User: The target is 5-hydroxyisourate hydrolase from Agaricomycetes: MSRSPITCHILDSSLGKPAAGVQVRLQECKPSTTNVDVWESLAEGETDSDGRCTNLLPVSTSLRAGGLYKMVFKVKPYFEQSDRKCFYPWVEIPFEVVNAEEHYHIPLLISPYSYTTYRGS

The starting nanobody, numbered sequentially along its chain, is: QLQLVESGGGLVQPGGSLRLSCEASGSIVSDYLMAWYRQAPGKQRELVAWILYDGDTKYADSVKGRFTISRDNAKNTVYLQMNSLRPEDTAIYYCAAINPPIHNGGFHWGKGTPVTVSS

The two are predicted to dock like this:
């Protein structure tokens, strides 16, 4: 019933398995009077053995309708732990919260030189 | 619940062709990122091809130009056309559905269909 409003799941697409131990950060774009976007860190976490991070925000947290958010995935250390090089130092996935009452799930498929995201439900 | 059934594997000579099918039930394939993986004896499972929500496709370098993934939403089926087959393509081929992973760690796997390429 109650769940964190924003969750993510990271999968190692080259091996077909979850990507555990990946550090993640959730950010929100602050309203600003300048031409420069300002991002505020809201939460940090680490993916579990299933590659999930499901408790970034308290379940009581209200998202801002029309708000812009971004997930930051620290993918390079994950690949280095298995002696694989990674082109990306990290991956950022911005998204818009249209309906604040919905749950938002951010999937990421990673390989050393490619990543893919898609709309999850 | 999503179920995936592969078919179309078999024995084929080098240079031959096979078409694998993955029929889904319990859910719609267009709701998933669909993929084919393969695993040869004693090897790690490896990605062969993906088809994304928008129809874009991606392939492993080892099969690019020889294999084609496609999707038929009306039949709820994903295909892998394999041409110019080589002995190193011998493996068990698995259909996978990669969900926003509400379920089972993010991969839903078929049972696999064996492909053997030999003279």
């Amino acid at each position: 019933m109650s769940r964190s409003p924003i969750t993510c799941h990271i999968l190692d697409s080259s091996l077909g398995k979850p990507a555990a131990g990946v550090q993640v950060r959730l950010q929100e774009c602050k309203p600003s009077t300048t031409n420069v976007d300002v991002w505020e860190s809201l939460a940090e976490g680490e993916t579990d053995s299933d590659g999930r991070c499901t408790n970034l925000l308290p379940v009581s947290t209200s998202l801002r309708a029309g708000g812009l958010y971004k997930m930051v995935f620290k993918v390079k250390p994950y690949f280095e732990q298995s002696d694989r090089k990674c082109f990306y130092p990290w991956v950022e996935i911005p998204f818009e919260v249209v309906n604040a009452e919905e749950h938002y799930h951010i999937p990421l498929l990673i390989s050393p030189y490619s990543y893919t995201t898609y709309r999850g439900s | 619940q999503l179920q995936l059934v592969e078919s179309g594997g078999g024995l084929v000579q080098p240079g031959g062709s096979l078409r694998l099918s993955c029929e889904a039930s319990g859910s719609i394939v267009s709701d998933y990122l669909m993929a084919w993986y393969r695993q040869a004896p004693g090897k790690q499972r490896e990605l062969v091809a993906w088809i994304l929500y928008d129809g874009d496709t991606k392939y492993a370098d080892s099969v690019k130009g020889r294999f084609t993934i496609s999707r038929d939403n009306a039949k709820n089926t994903v295909y892998l056309q394999m041409n110019s087959l080589r002995p190193e393509d011998t493996a068990i081929y698995y259909c996978a559905a990669i969900n926003p992973p509400i379920h089972n760690g993010g991969f839903h796997w078929g049972k696999g269909t064996p492909v053997t390429v030999s003279s």

Advisor: Every structure and change in binding discussed here is computed, not measured.

User: Does N104G make this nanobody a weaker binder?

Advisor: No, predicted binding is essentially unchanged. Asn104, in the binder's CDR3 loop, only grazes target Arg52. Glycine hydrogen-bonds to that arginine through its backbone, and binder Leu47 gains a backbone bond with target Ser14, but these bring no net benefit. The starting design remains the reference, the best design so far.

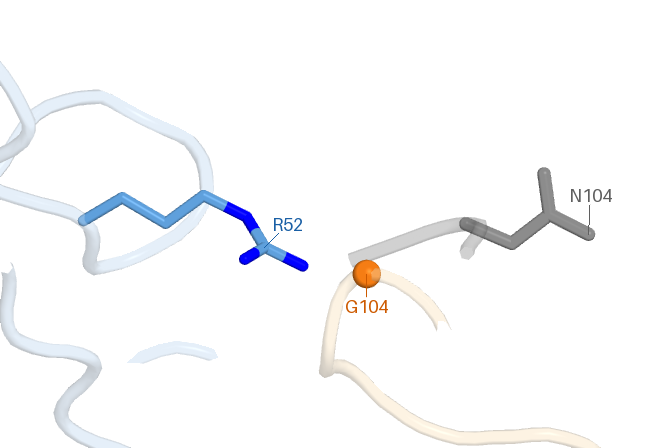
N104G near target Arg52, with the old binder laid onto the new pose, the old side chain gray, the new residue orange and the target blue. The close-ups each come from a single predicted structure, whose polar contacts are dashed; the text goes by what most predictions agree on, which may be fewer bonds.

User: How does G106L compare with the reference in affinity?

Advisor: It is predicted to fall short. Gly106 in CDR3 lightly touches target His9, Leu11 and Arg52, and with leucine there is no reliable bound pose. A bulky, branched side chain may fit poorly in that space.

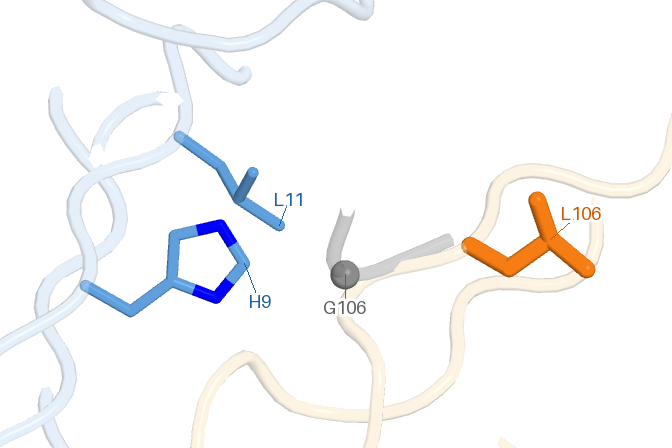
G106L with target His9 and Leu11.

User: What's the effect of N99W on binding?

Advisor: Neutral, as modelled. Asn99 in CDR3 skims target Tyr118. Tryptophan makes a backbone hydrogen bond to it, and binder Gly105 gains one to target Arg52. Neither bond uses the large indole ring, which may explain why it adds little.

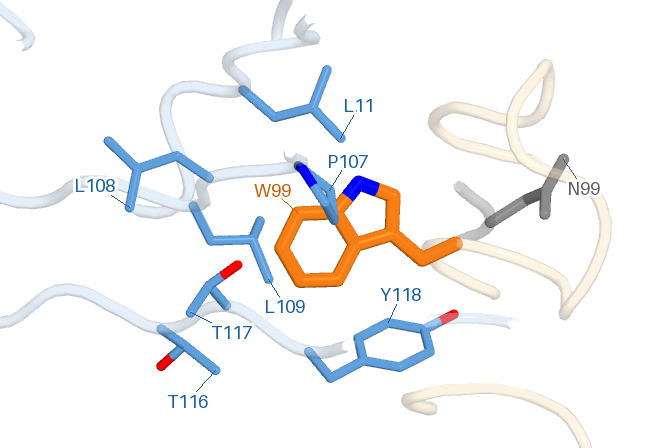
N99W with target residues including Leu11, Pro107, Leu109 and Tyr118.

User: Does P100I/G105Q weaken binding?

Advisor: No, computed binding stays about the same. In CDR3, Pro100 rests on target Tyr118. Isoleucine also reaches target His9, Leu11, Pro107 and Leu109, and its backbone bonds to target His105. Binder position 105 makes only light contact as either glycine or glutamine. Other contacts form with target Arg3, Ser14 and Arg52, while binder Leu33 leaves Tyr118. The contacts do not explain why this broader footprint brings no gain.

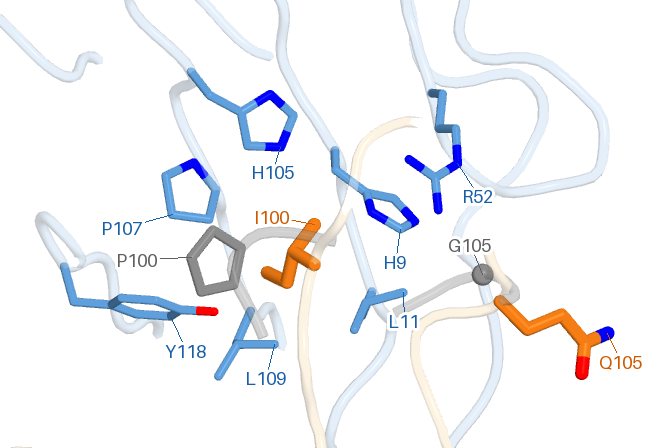
P100I/G105Q with target His9, Leu11, Arg52, His105, Pro107, Leu109 and Tyr118.

User: How does the affinity of L33P/P100W compare?

Advisor: It closely matches the reference in the predictions. Leu33 in CDR1 lies against target Leu109 and Tyr118, and proline retains only the tyrosine. In CDR3, Trp100 gives up Pro100's contact with Tyr118 and finds no stable partner. Binder Leu47 gains a backbone bond with target Ser14, though whether that offsets the lost packing is unclear.

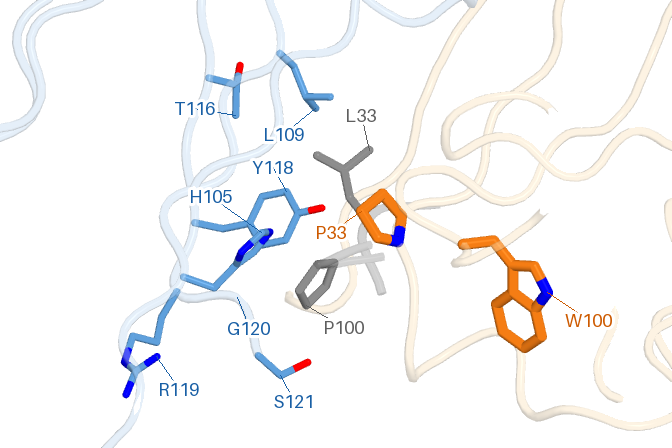
L33P/P100W with target residues including His105, Leu109 and Tyr118.

User: What does W50S/F107Q do to binding?

Advisor: Negative, by prediction. Trp50 in CDR2 covers target Ser13 and Leu109, while Phe107 in CDR3 sits against target Leu11, Gly16 and Lys17. With both rings replaced by smaller polar groups, no dependable pose emerges. Lost hydrophobic packing is a likely cause, but the two mutations cannot be judged separately.

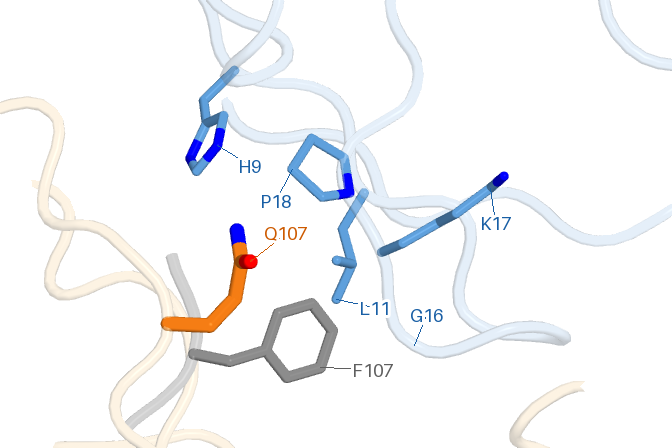
F107Q with target His9, Leu11, Gly16, Lys17 and Pro18.

User: Is K58Q/N99F a weaker binder?

Advisor: No, it is expected to bind about equally well. Lys58 in CDR2 hydrogen-bonds to target Thr116, whereas glutamine merely brushes target Ser114. In CDR3, Phe99 replaces asparagine's faint contact with target Tyr118 with a backbone bond, as tryptophan does. Either the lysine's bond matters little or the changes cancel.

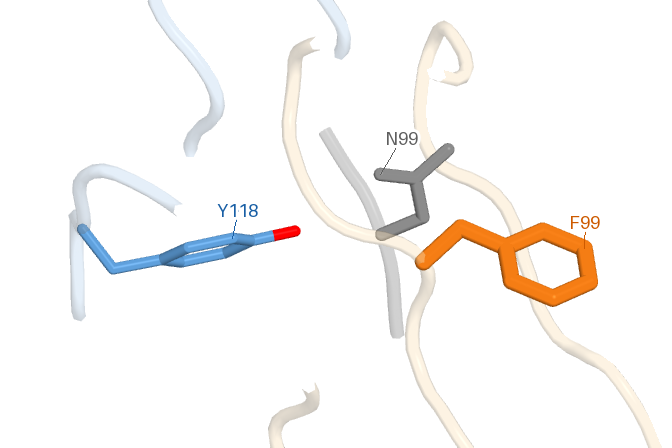
N99F beside target Tyr118.

User: Where does P100T/F107Q stand against the reference?

Advisor: Its predicted affinity is lower. These CDR3 mutations remove the proline on target Tyr118 and the phenyl ring on target Leu11, Gly16 and Lys17, and the binder can no longer be placed with confidence. Both variants containing F107Q fare worse, which suggests that glutamine suits this patch poorly, although neither isolates it.

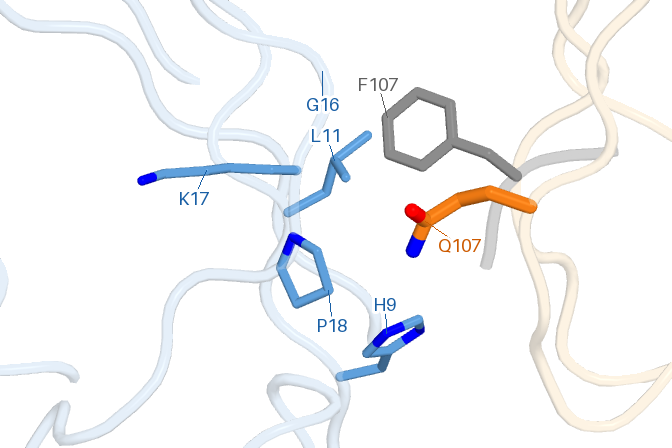
F107Q among target His9, Leu11, Gly16, Lys17 and Pro18.

User: What's the effect of I102L/H103Y?

Advisor: Neutral, as computed. Binder Ile102 and His103, both in CDR3, make glancing contact with target Arg52. Leucine just reaches target Arg3, and tyrosine has no lasting contact, so little seems to be lost or gained. The starting design is still the reference.

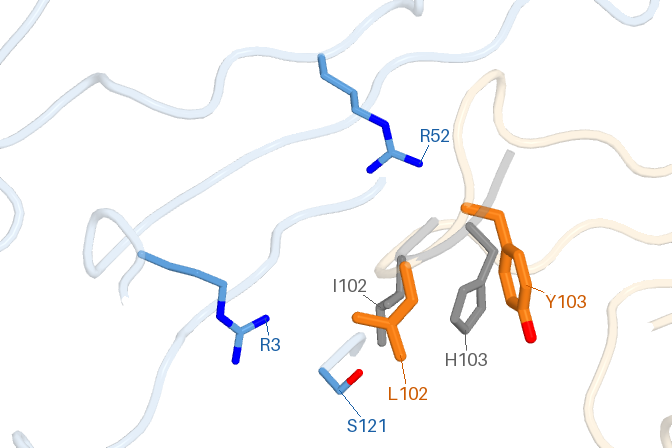
I102L/H103Y with target Arg3, Arg52 and Ser121.

User: Does H103E make the binder weaker?

Advisor: No, it is predicted to bind more strongly. Like histidine, glutamate at this CDR3 position only grazes target Arg52. Elsewhere, binder Leu47 gains the backbone bond with target Ser14, and binder Leu33 loses its packing with target Tyr118. Those changes also occur in a neutral variant, so the contacts do not explain the gain. Attraction between the negative carboxylate and nearby target arginines is one possibility. H103E is carried forward as the reference.

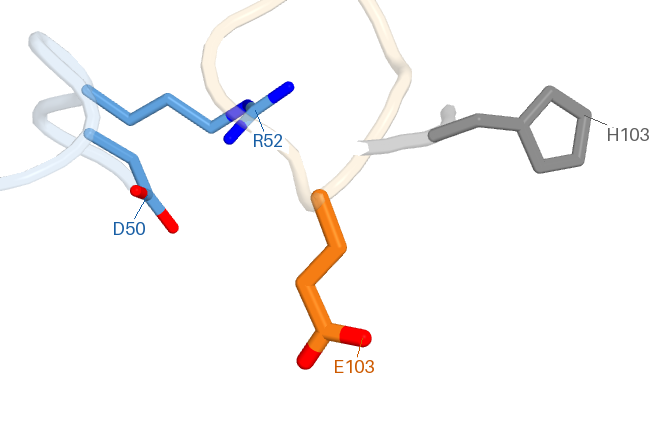
H103E near target Asp50 and Arg52, with the old binder laid onto the new pose.

User: How does adding G105N/F107I compare with that reference?

Advisor: It falls far short in predicted affinity. In CDR3, Gly105 lies loosely against target His9, Leu11, Pro18, Asp50 and Arg52, and Phe107 covers target Leu11, Gly16 and Lys17. The variant has no trustworthy pose. Asparagine may crowd the loop, branched isoleucine may be a poor substitute for a flat ring, or both.

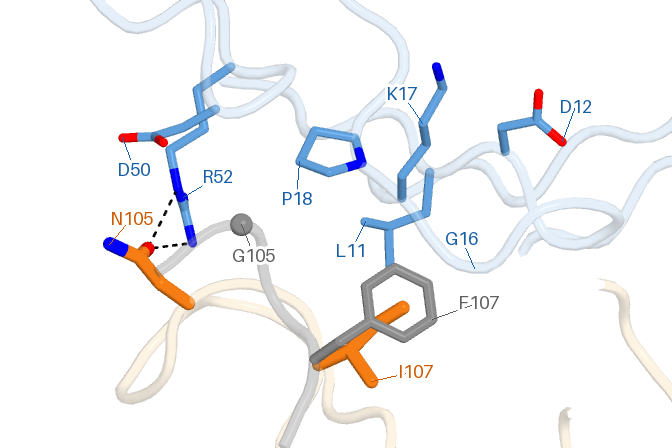
G105N/F107I with target residues including Leu11, Gly16, Lys17 and Arg52.

User: How does G106N/F107M affect binding?

Advisor: Negatively, in the model. In CDR3, Gly106 brushes target His9 and Arg52, and asparagine keeps only a faint touch on the arginine. Met107 preserves phenylalanine's packing with target Leu11 and Gly16 but loses Lys17. A flexible chain may cover this surface less well than a ring, though the asparagine could also contribute.

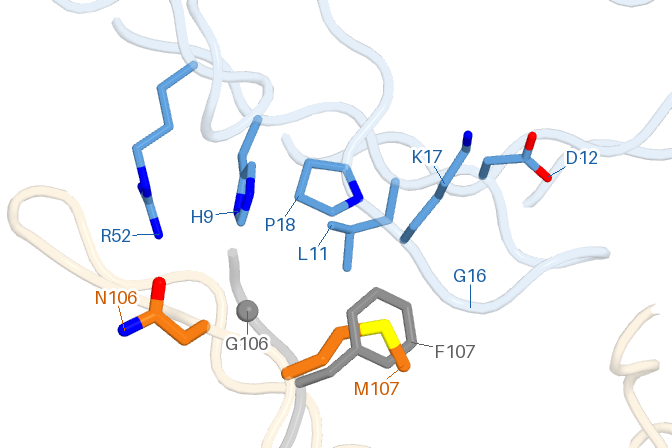
G106N/F107M with target residues including His9, Leu11, Gly16, Lys17 and Arg52.

User: Does L52Y/P100Q weaken binding?

Advisor: Yes, predicted binding is weaker. Binder Leu52, in CDR2, has no consistent target contact in the reference, while Pro100 in CDR3 rests on target Tyr118. The variant's pose is too uncertain to interpret. Polar glutamine may suit that aromatic surface poorly, or the added tyrosine may get in the way.

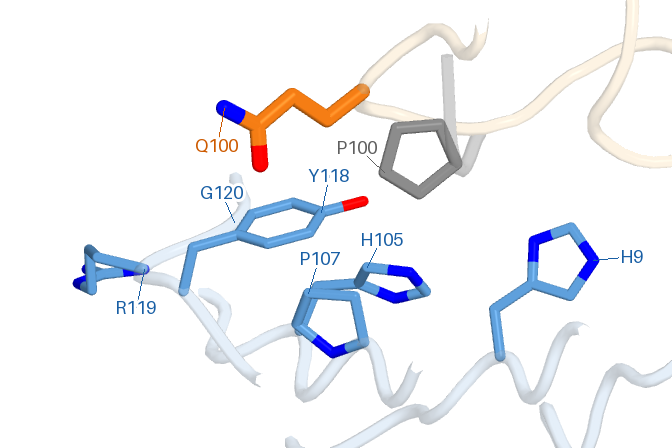
P100Q with target residues including His9, His105, Pro107 and Tyr118.

User: How does P101L/G106N compare in affinity?

Advisor: It is predicted to outperform the reference by a wide margin. In CDR3, Pro101 has no stable partner, but leucine packs against target Tyr118, Arg119 and Gly120. Asn106 turns glycine's light contact with target Arg52 into a hydrogen bond. The pose also shifts: binder Leu33 regains target Tyr118, binder Ile98 meets target Leu11, and framework Arg45 bonds to the backbone of target Leu15. Binder Ile102 loses a backbone bond to Arg52.

Replacing proline may free the loop while supplying a nonpolar side chain, and asparagine's amide is a suitable partner for arginine. Neither mutation is tested alone, and G106N also appears in a weaker variant, so the credit belongs to the pair. Both join H103E in the reference.

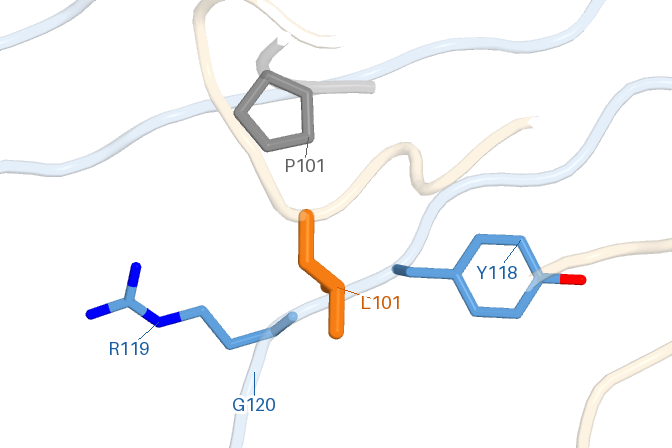
P101L with target Tyr118, Arg119 and Gly120, with the old binder laid onto the new pose.

User: What's the effect of P100V/E103Q?

Advisor: Positive, and strongly so in the predictions. In the shifted reference, CDR3's Glu103 forms a salt bridge with target Arg3, hydrogen-bonds to target Thr7 and His103, and lies against target His103 and His105. Glutamine hydrogen-bonds to target Arg3 and His103, packs with target Thr7 and His105, and keeps a backbone bond to target Arg52. Its neutral amide can both donate and accept hydrogen bonds, which may suit this polar patch.

Binder Val100 keeps proline's contacts with target Pro107 and Tyr118, while target Leu109 passes to binder Leu33. Binder Leu101 trades packing on target Gly120 for a backbone bond with target Ser121, and binder Asn104 loses its backbone bond to Arg52. The loop may settle better without proline, but the mutations' shares are unknown. Both enter the reference.

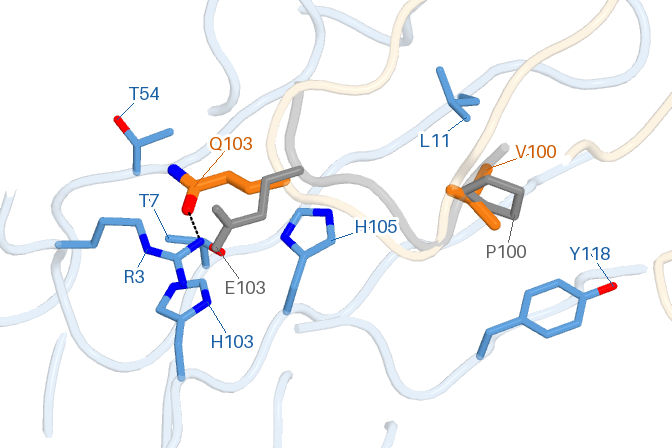
P100V/E103Q with target residues including Arg3, Thr7, His103, His105 and Tyr118.

User: Does L33F make this a weaker binder?

Advisor: Yes, it is expected to be much weaker. Leu33 in CDR1 bridges target Leu109 and Tyr118, whereas phenylalanine contacts only Leu109. The larger, rigid ring probably fits poorly between them. Proline here keeps Tyr118 and is tolerated, albeit alongside P100W in the starting design, so excess bulk or losing the tyrosine may be what matters.

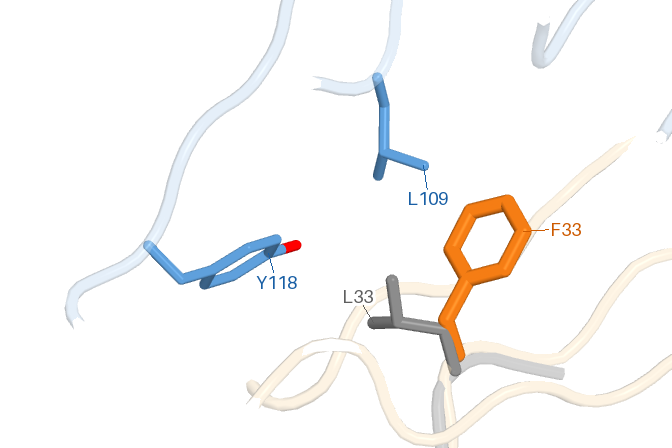
L33F with target Leu109 and Tyr118.

User: How does L101S/G105D compare with the reference?

Advisor: Its computed affinity is far lower. In CDR3, Ser101 loses leucine's packing with target Tyr118 and backbone bond with target Ser121, instead making a backbone bond to target Arg52. Asp105 loses glycine's backbone bond to that arginine and hardly touches it, despite their opposite charges. The pose moves, separating binder Leu33, Tyr37 and Ile98 from target Leu109, Leu15 and Leu11, respectively. Either mutation could be unseating the loop, and neither is kept.

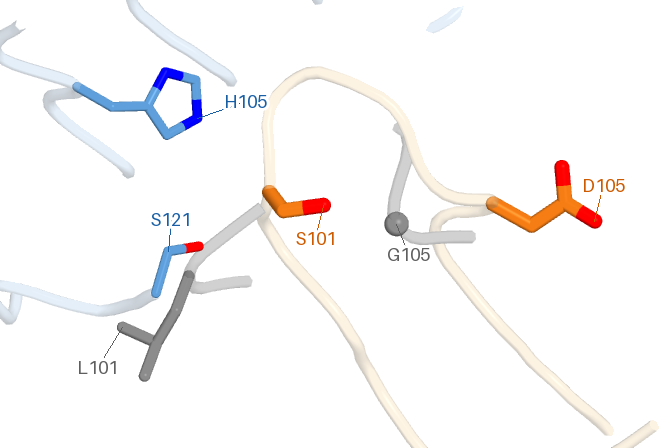
L101S/G105D near target His105 and Ser121, with the old binder laid onto the new pose.

User: Which variant is best overall?

Advisor: The one carrying P100V/P101L/H103Q/G106N relative to the start. It is predicted to bind far better than the starting design, with a confidently modelled interface.

Its sequence is: QLQLVESGGGLVQPGGSLRLSCEASGSIVSDYLMAWYRQAPGKQRELVAWILYDGDTKYADSVKGRFTISRDNAKNTVYLQMNSLRPEDTAIYYCAAINVLIQNGNFHWGKGTPVTVSS

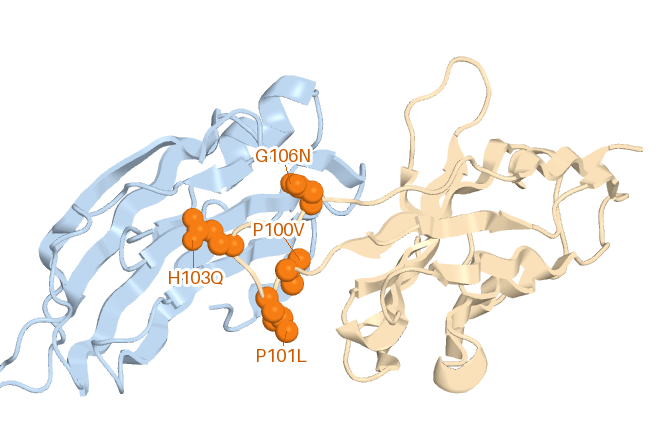
The whole final complex, with the target pale blue, the binder pale orange and the side chains that differ from the start as orange spheres.

User: What does this target want from a binder?

Advisor: The predictions favor moderately sized aliphatic side chains around target Pro107, Leu109 and Tyr118, supplied by binder Leu33, Val100 and Leu101 and flanked by aromatic Trp50 and Tyr53. They also favor binder Phe107 over target Leu11, Gly16 and Lys17, with binder Ile98 alongside. Framework Tyr37, Arg45 and Leu47 hydrogen-bond to the target backbone from Ser13 to Gly16.

On the polar side, the preferred combination has binder Gln103 bonding to target Arg3 and His103, and binder Gly105 and Asn106 bonding to target Arg52.

The clearest thing to avoid is phenylalanine at binder position 33, followed by leucine at 106. Paired mutations also argue, less directly, against replacing Phe107, putting serine at 50 or 101, placing polar side chains at 100, or using asparagine or aspartate at 105. Aromatic rings at 99 bring no predicted gain, and extra contacts alone do not ensure one.